User: The target is a DUF1572 family protein from a Rhodothermales bacterium.

Target sequence: MPVPSVAADARILLLREIRTMQQEVQALPSDKLLWRCPSGITNSIGTLGLHLAGNLRHFVGKGVGGLDYTRDRTREFEARDLTRQEVVDELALAANDVEVALASVSADQLERPITVGNVETSTQRFLLHLSAHAALHVGQAGYLRRILTGEERSVGVTPLADLQD

Starting binder: GREARKRALRRLLRALRVAIGHARRRLRRAIRRDRNGEDDELGDPLATPAERAEERREQVEWELNLFLSLIANYRSTAAELAE

All structures and binding effects here are computed, not measured.

In the first round, does G43K+N73R leave the binder's affinity intact? Its loop residue G43 has no steady contact, while N73, in helix 2, hydrogen-bonds to target N96.

Advisor: Predicted affinity actually increases, making this the current lead. R73 keeps that hydrogen bond and adds a salt bridge to target D97. K43 rests against target G156 and P159, near the like-charged R19. The new charge pair may help, but this round cannot separate the replacements.

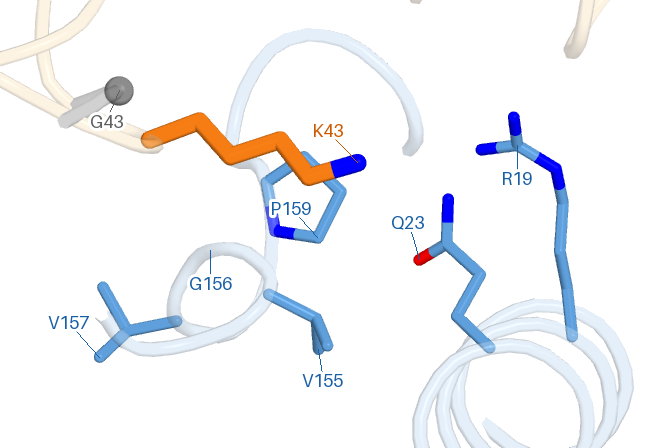
G43K beside target R19, G156 and P159, with the old side chain gray, the new one orange and target residues blue. The close-ups each come from a single predicted structure, whose polar contacts are dashed; only those that persist from model to model count as bonds in the text.

User: Explain whether V18P gains or loses affinity compared with the current lead. V18, in helix 1, lies against target A103.

Advisor: Neither; modelled affinity is conserved, and the lead stays. Proline still touches A103, which may suffice despite its tendency to disrupt helices.

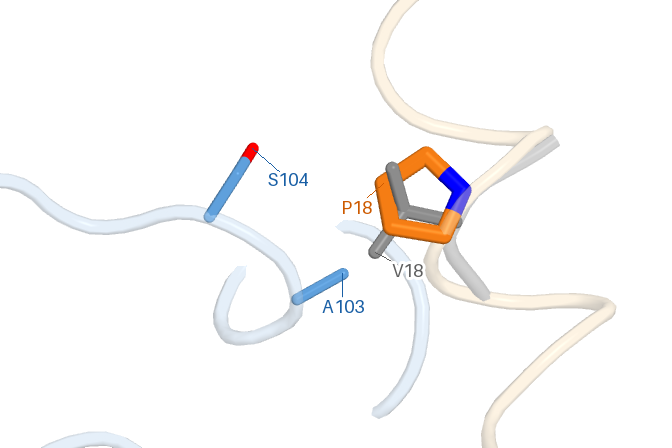
V18P with target A103 and S104.

User: Will E58D+L66K let the binder engage more strongly? In helix 2, E58 grazes target R19 and Q23, and L66 sits on target A95 and E99.

Advisor: No, far less strongly by prediction, and the pair is dropped. No reliable binding arrangement emerges, so contacts cannot explain the loss. Either the shorter acid or the new positive charge could be responsible.

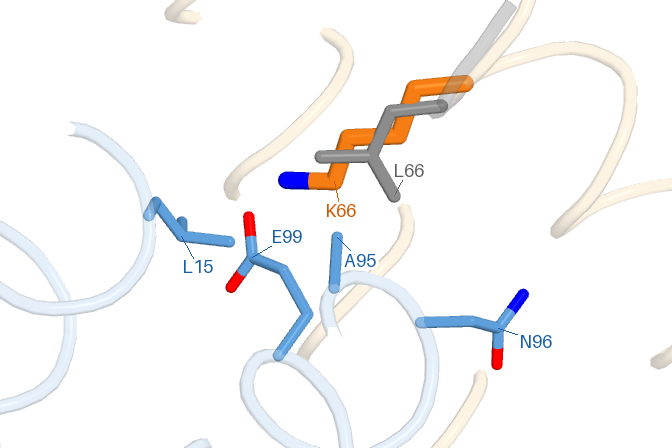
L66K, overlaid on the earlier design's pose, with target L15, A95, N96 and E99.

User: Does K43A preserve affinity? The binder's K43 touches target G156 and P159, close to R19.

Advisor: Yes, predicted affinity is intact, and the lead keeps K43. Alanine makes no lasting contact, suggesting that the lysine's contacts contribute little.

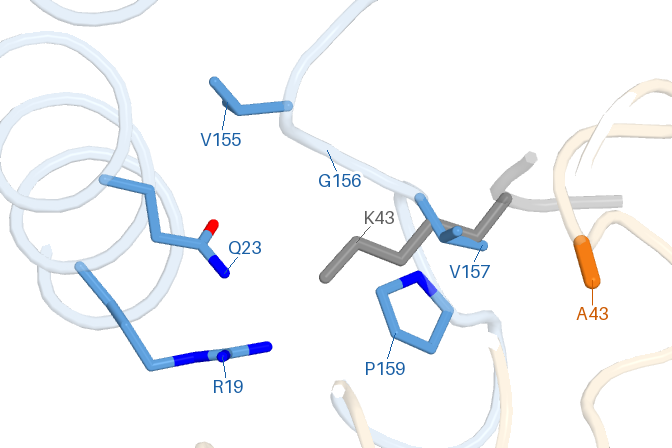
K43A with target R19, G156 and P159.

User: Does S69I gain or lose affinity? S69, in helix 2, hydrogen-bonds to target N96.

Advisor: It loses affinity in the prediction and is set aside. Isoleucine leans on N96, but its side chain cannot hydrogen-bond. That target amide probably prefers a small polar partner.

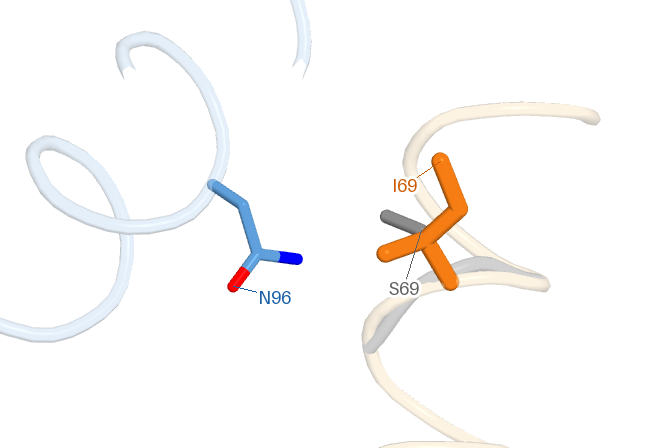
S69I with target N96.

User: Will L12Y strengthen binding? L12, in helix 1, only brushes target L67 and V100.

Advisor: No, computed binding is much weaker, so L12 stays. Tyrosine makes fuller contact with both residues, which does not explain the loss. Its bulky ring might disturb how the binder's helices sit.

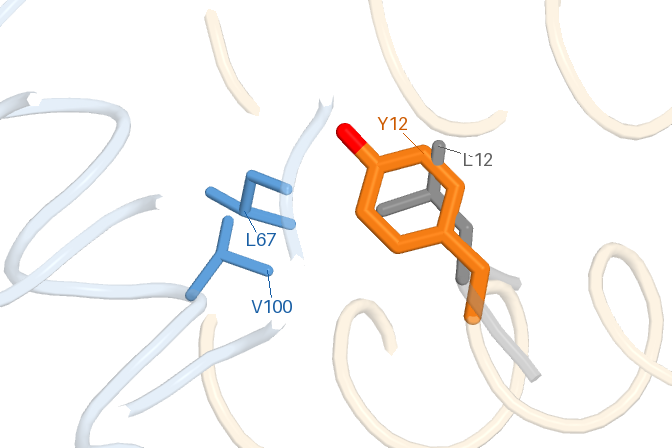
L12Y with target L67 and V100.

User: Does K43G leave affinity intact? It removes the lysine lying against target G156 and P159 and restores the starting residue.

Advisor: Yes, modelled affinity holds, and the lead is unchanged. Glycine has no steady contact. This variant differs from the start only by N73R, so the arginine appears to account for the first round's gain.

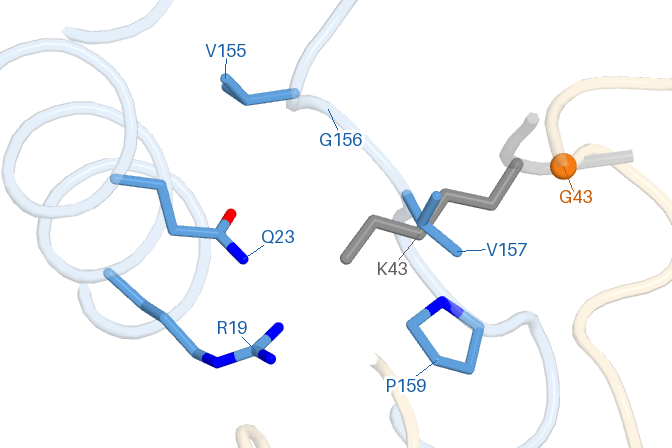
K43G with target R19, G156 and P159.

User: Explain whether E51D gains or loses affinity. E51, in helix 2, forms a salt bridge with target R153.

Advisor: Neither; predicted affinity is about the same, and E51 remains. Aspartate keeps the bridge and also rests against R153, so either acid seems able to reach this target loop.

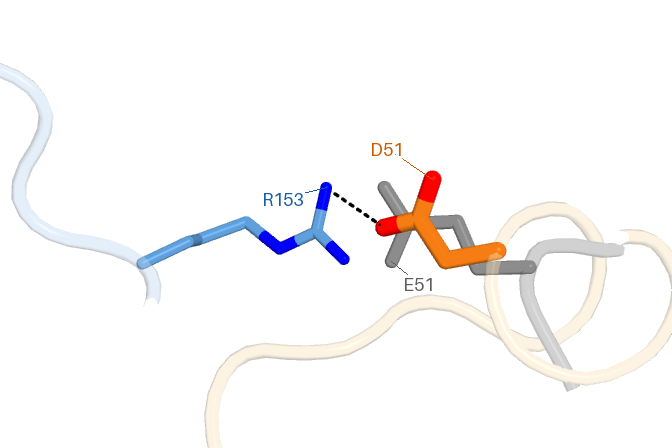
E51D with target R153.

User: Will A47D+L66A tighten binding? The binder's loop residue A47 hardly touches target R153, while L66 contacts target A95 and E99.

Advisor: No, binding is predicted to be far weaker, and neither replacement is kept. D47 gains a salt bridge to R153, while A66 loses steady contact. Lost packing or an extra acid near the binder's D44 and E51 could be costly, but their effects are entangled.

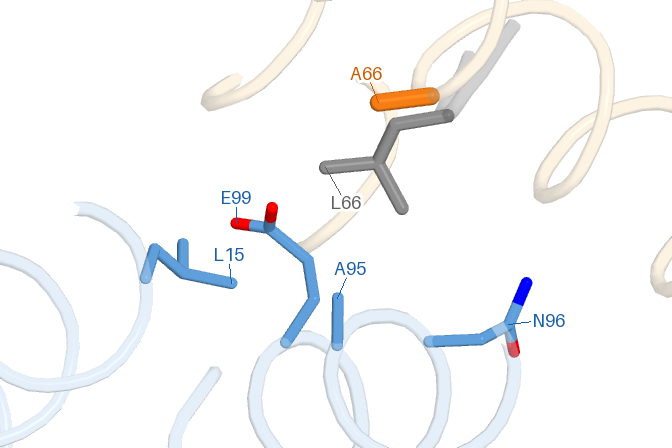
L66A with target L15, A95, N96 and E99.

User: Does affinity survive W62Q? W62, in helix 2, packs against target L15, R19 and A95 and hydrogen-bonds to Q22.

Advisor: No, computed affinity drops sharply, so W62 stays. The variant has no dependable placement on the target. Glutamine can hydrogen-bond, but probably cannot replace the broad ring spanning those nonpolar surfaces and the arginine side chain.

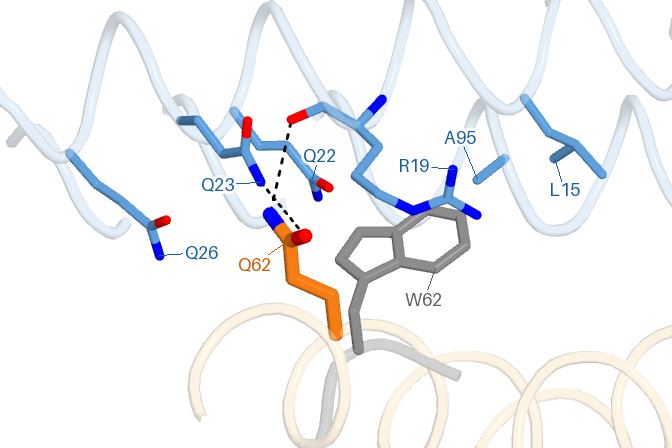
W62Q with target L15, R19, Q22 and A95.

User: Does Q59R gain or lose affinity against the current lead? Q59, in helix 2, lies along target R19 and hydrogen-bonds to target D162.

Advisor: It gains predicted affinity and becomes the current lead. R59 forms a salt bridge with D162 while still lying along R19. The attraction to the acid apparently outweighs the nearby like charge.

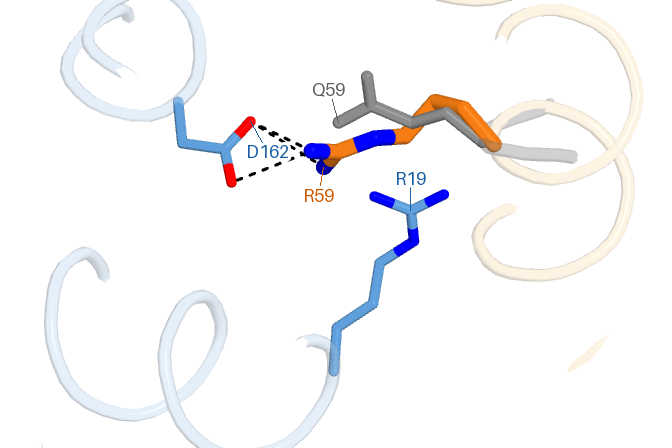
Q59R with target R19 and D162.

User: Will A19K let the binder engage more strongly? The binder's A19, in helix 1, nestles against target E99 and V100.

Advisor: No, far less strongly in the prediction, and A19 is retained. No convincing bound arrangement is found. Although lysine could in principle pair with E99, a spot that fits a methyl group likely lacks room for it.

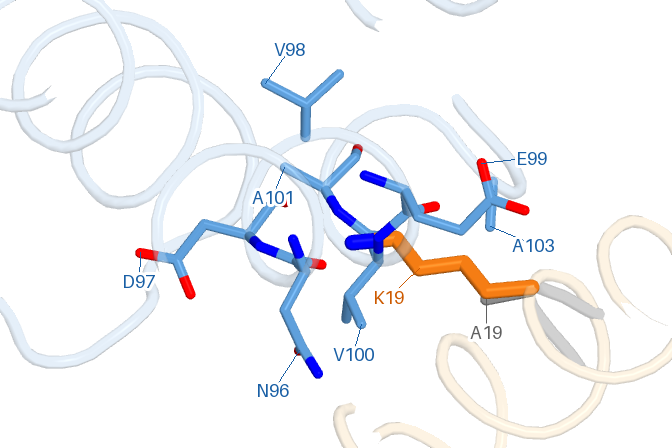
A19K, superimposed on the earlier design's pose, with target N96, E99, V100 and A103.

User: Does L46R leave affinity intact? L46, in the binder's loop, rests on target R153.

Advisor: Modelled affinity actually rises, and this becomes the current lead. R46 still rests on R153, hydrogen-bonds to it through backbone, and forms a salt bridge with target E152. Its long chain plausibly preserves the packing while reaching the acid, offsetting repulsion from R153.

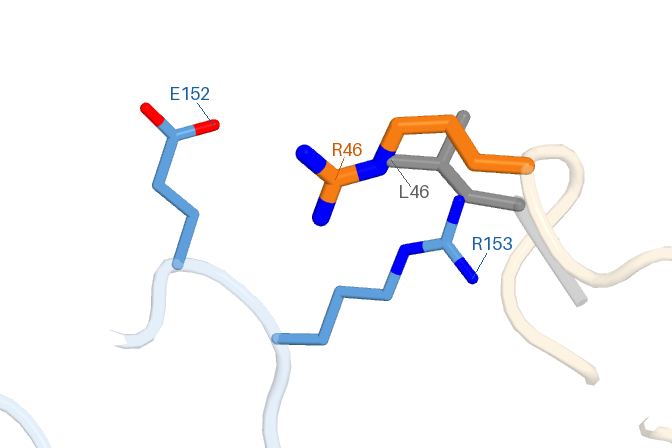
L46R with target E152 and R153.

User: Explain whether E55A+L66A gains or loses affinity. In the current lead, helix 2's E55 only skims target R19 and V155, and L66 touches target A95 and N96.

Advisor: Neither; predicted affinity is conserved, and the lead stands. Neither alanine makes steady contact, so both larger side chains seem dispensable here. That casts suspicion on A47D in the earlier pair, although the lead has since gained R59 and R46, which might cushion the loss of L66.

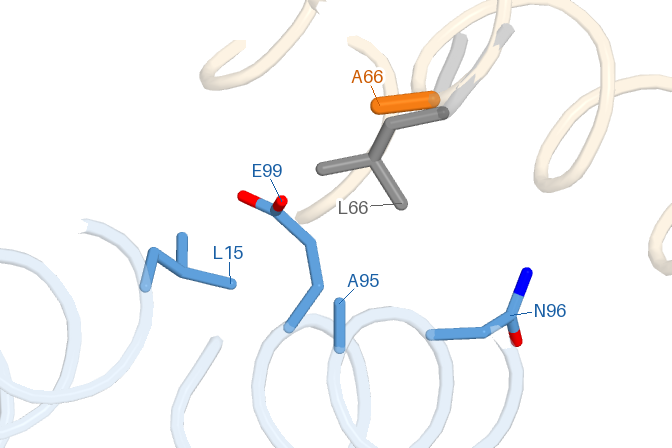
L66A with target L15, A95, N96 and E99.

User: Will L42S+E58S give a stronger hold? The binder's loop residue L42 packs against target L160, and E58 barely reaches target R19.

Advisor: Yes, a stronger one by prediction, making this the current lead. S42 still touches L160 and hydrogen-bonds to its backbone, while S58 hydrogen-bonds to R19. The binder's D40 also gains a hydrogen bond to the backbone of target A161. Small hydroxyl side chains may suit these polar groups, but neither replacement can be credited alone.

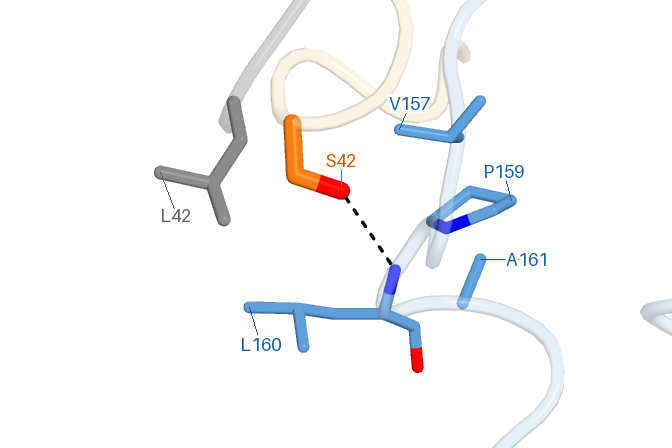
L42S with target P159, L160 and A161.

User: Does R73N leave affinity intact? The binder's R73 hydrogen-bonds to target N96 and forms a salt bridge with D97.

Advisor: No, computed affinity drops, so R73 stays. Asparagine keeps the N96 hydrogen bond but loses the D97 bridge, supporting the inference that this charge pair matters.

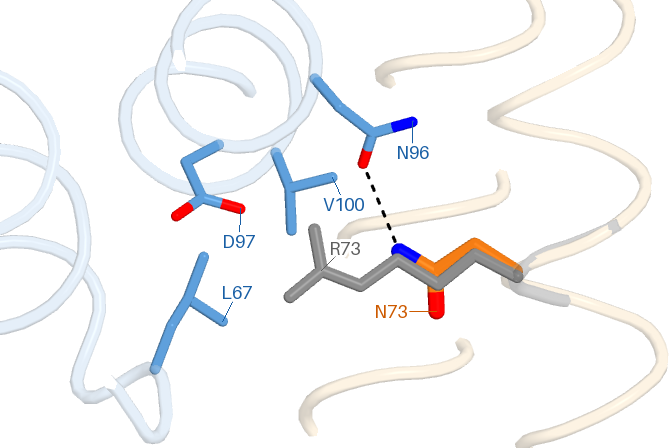
R73N with target L67, N96, D97 and V100.

User: Which design comes out best, and what does this target want from a binder?

Advisor: The best carries L42S+G43K+L46R+E58S+Q59R+N73R. It is predicted to bind far better than the start, with a confidently modelled interface.

Final binder: GREARKRALRRLLRALRVAIGHARRRLRRAIRRDRNGEDDESKDPRATPAERAEERRSRVEWELNLFLSLIARYRSTAAELAE

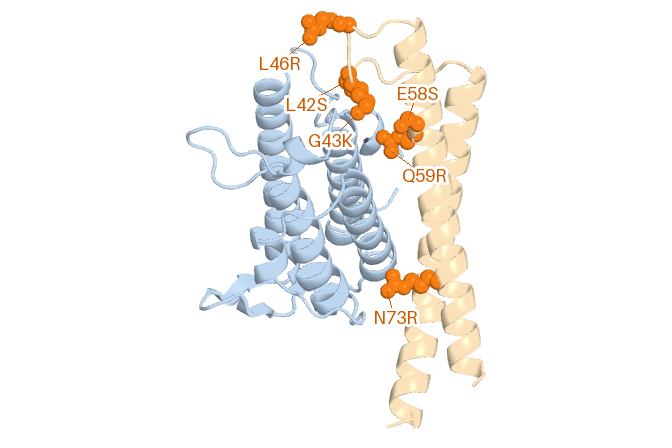
The final complex, with the target pale blue, the binder pale orange and side chains that differ from the start as orange spheres.

The predictions favor a large aromatic at binder position 62, against target L15 and R19, and a small residue at 19, against target E99 and V100. They favor arginines at 73 and 59, paired with target D97 and D162, and a small hydrogen-bonding residue at 69 for target N96.

Arginine is also preferred at 46, along target R153, although its bridge to E152 does not persist in the final model. Either acid works at 51, facing R153. Serines at 42 and 58 are favored as a pair, bonding to the target's L160 backbone and R19.

Binder positions 18 and 43 tolerate the replacements tried, and 55 and 66 accept alanine together once R59 and R46 are present. The predictions disfavor tyrosine at 12, lysine at 19, glutamine at 62, isoleucine at 69, a return to asparagine at 73, and the pairs E58D+L66K and A47D+L66A. Added bulk or an extra salt bridge is no guarantee of better predicted binding.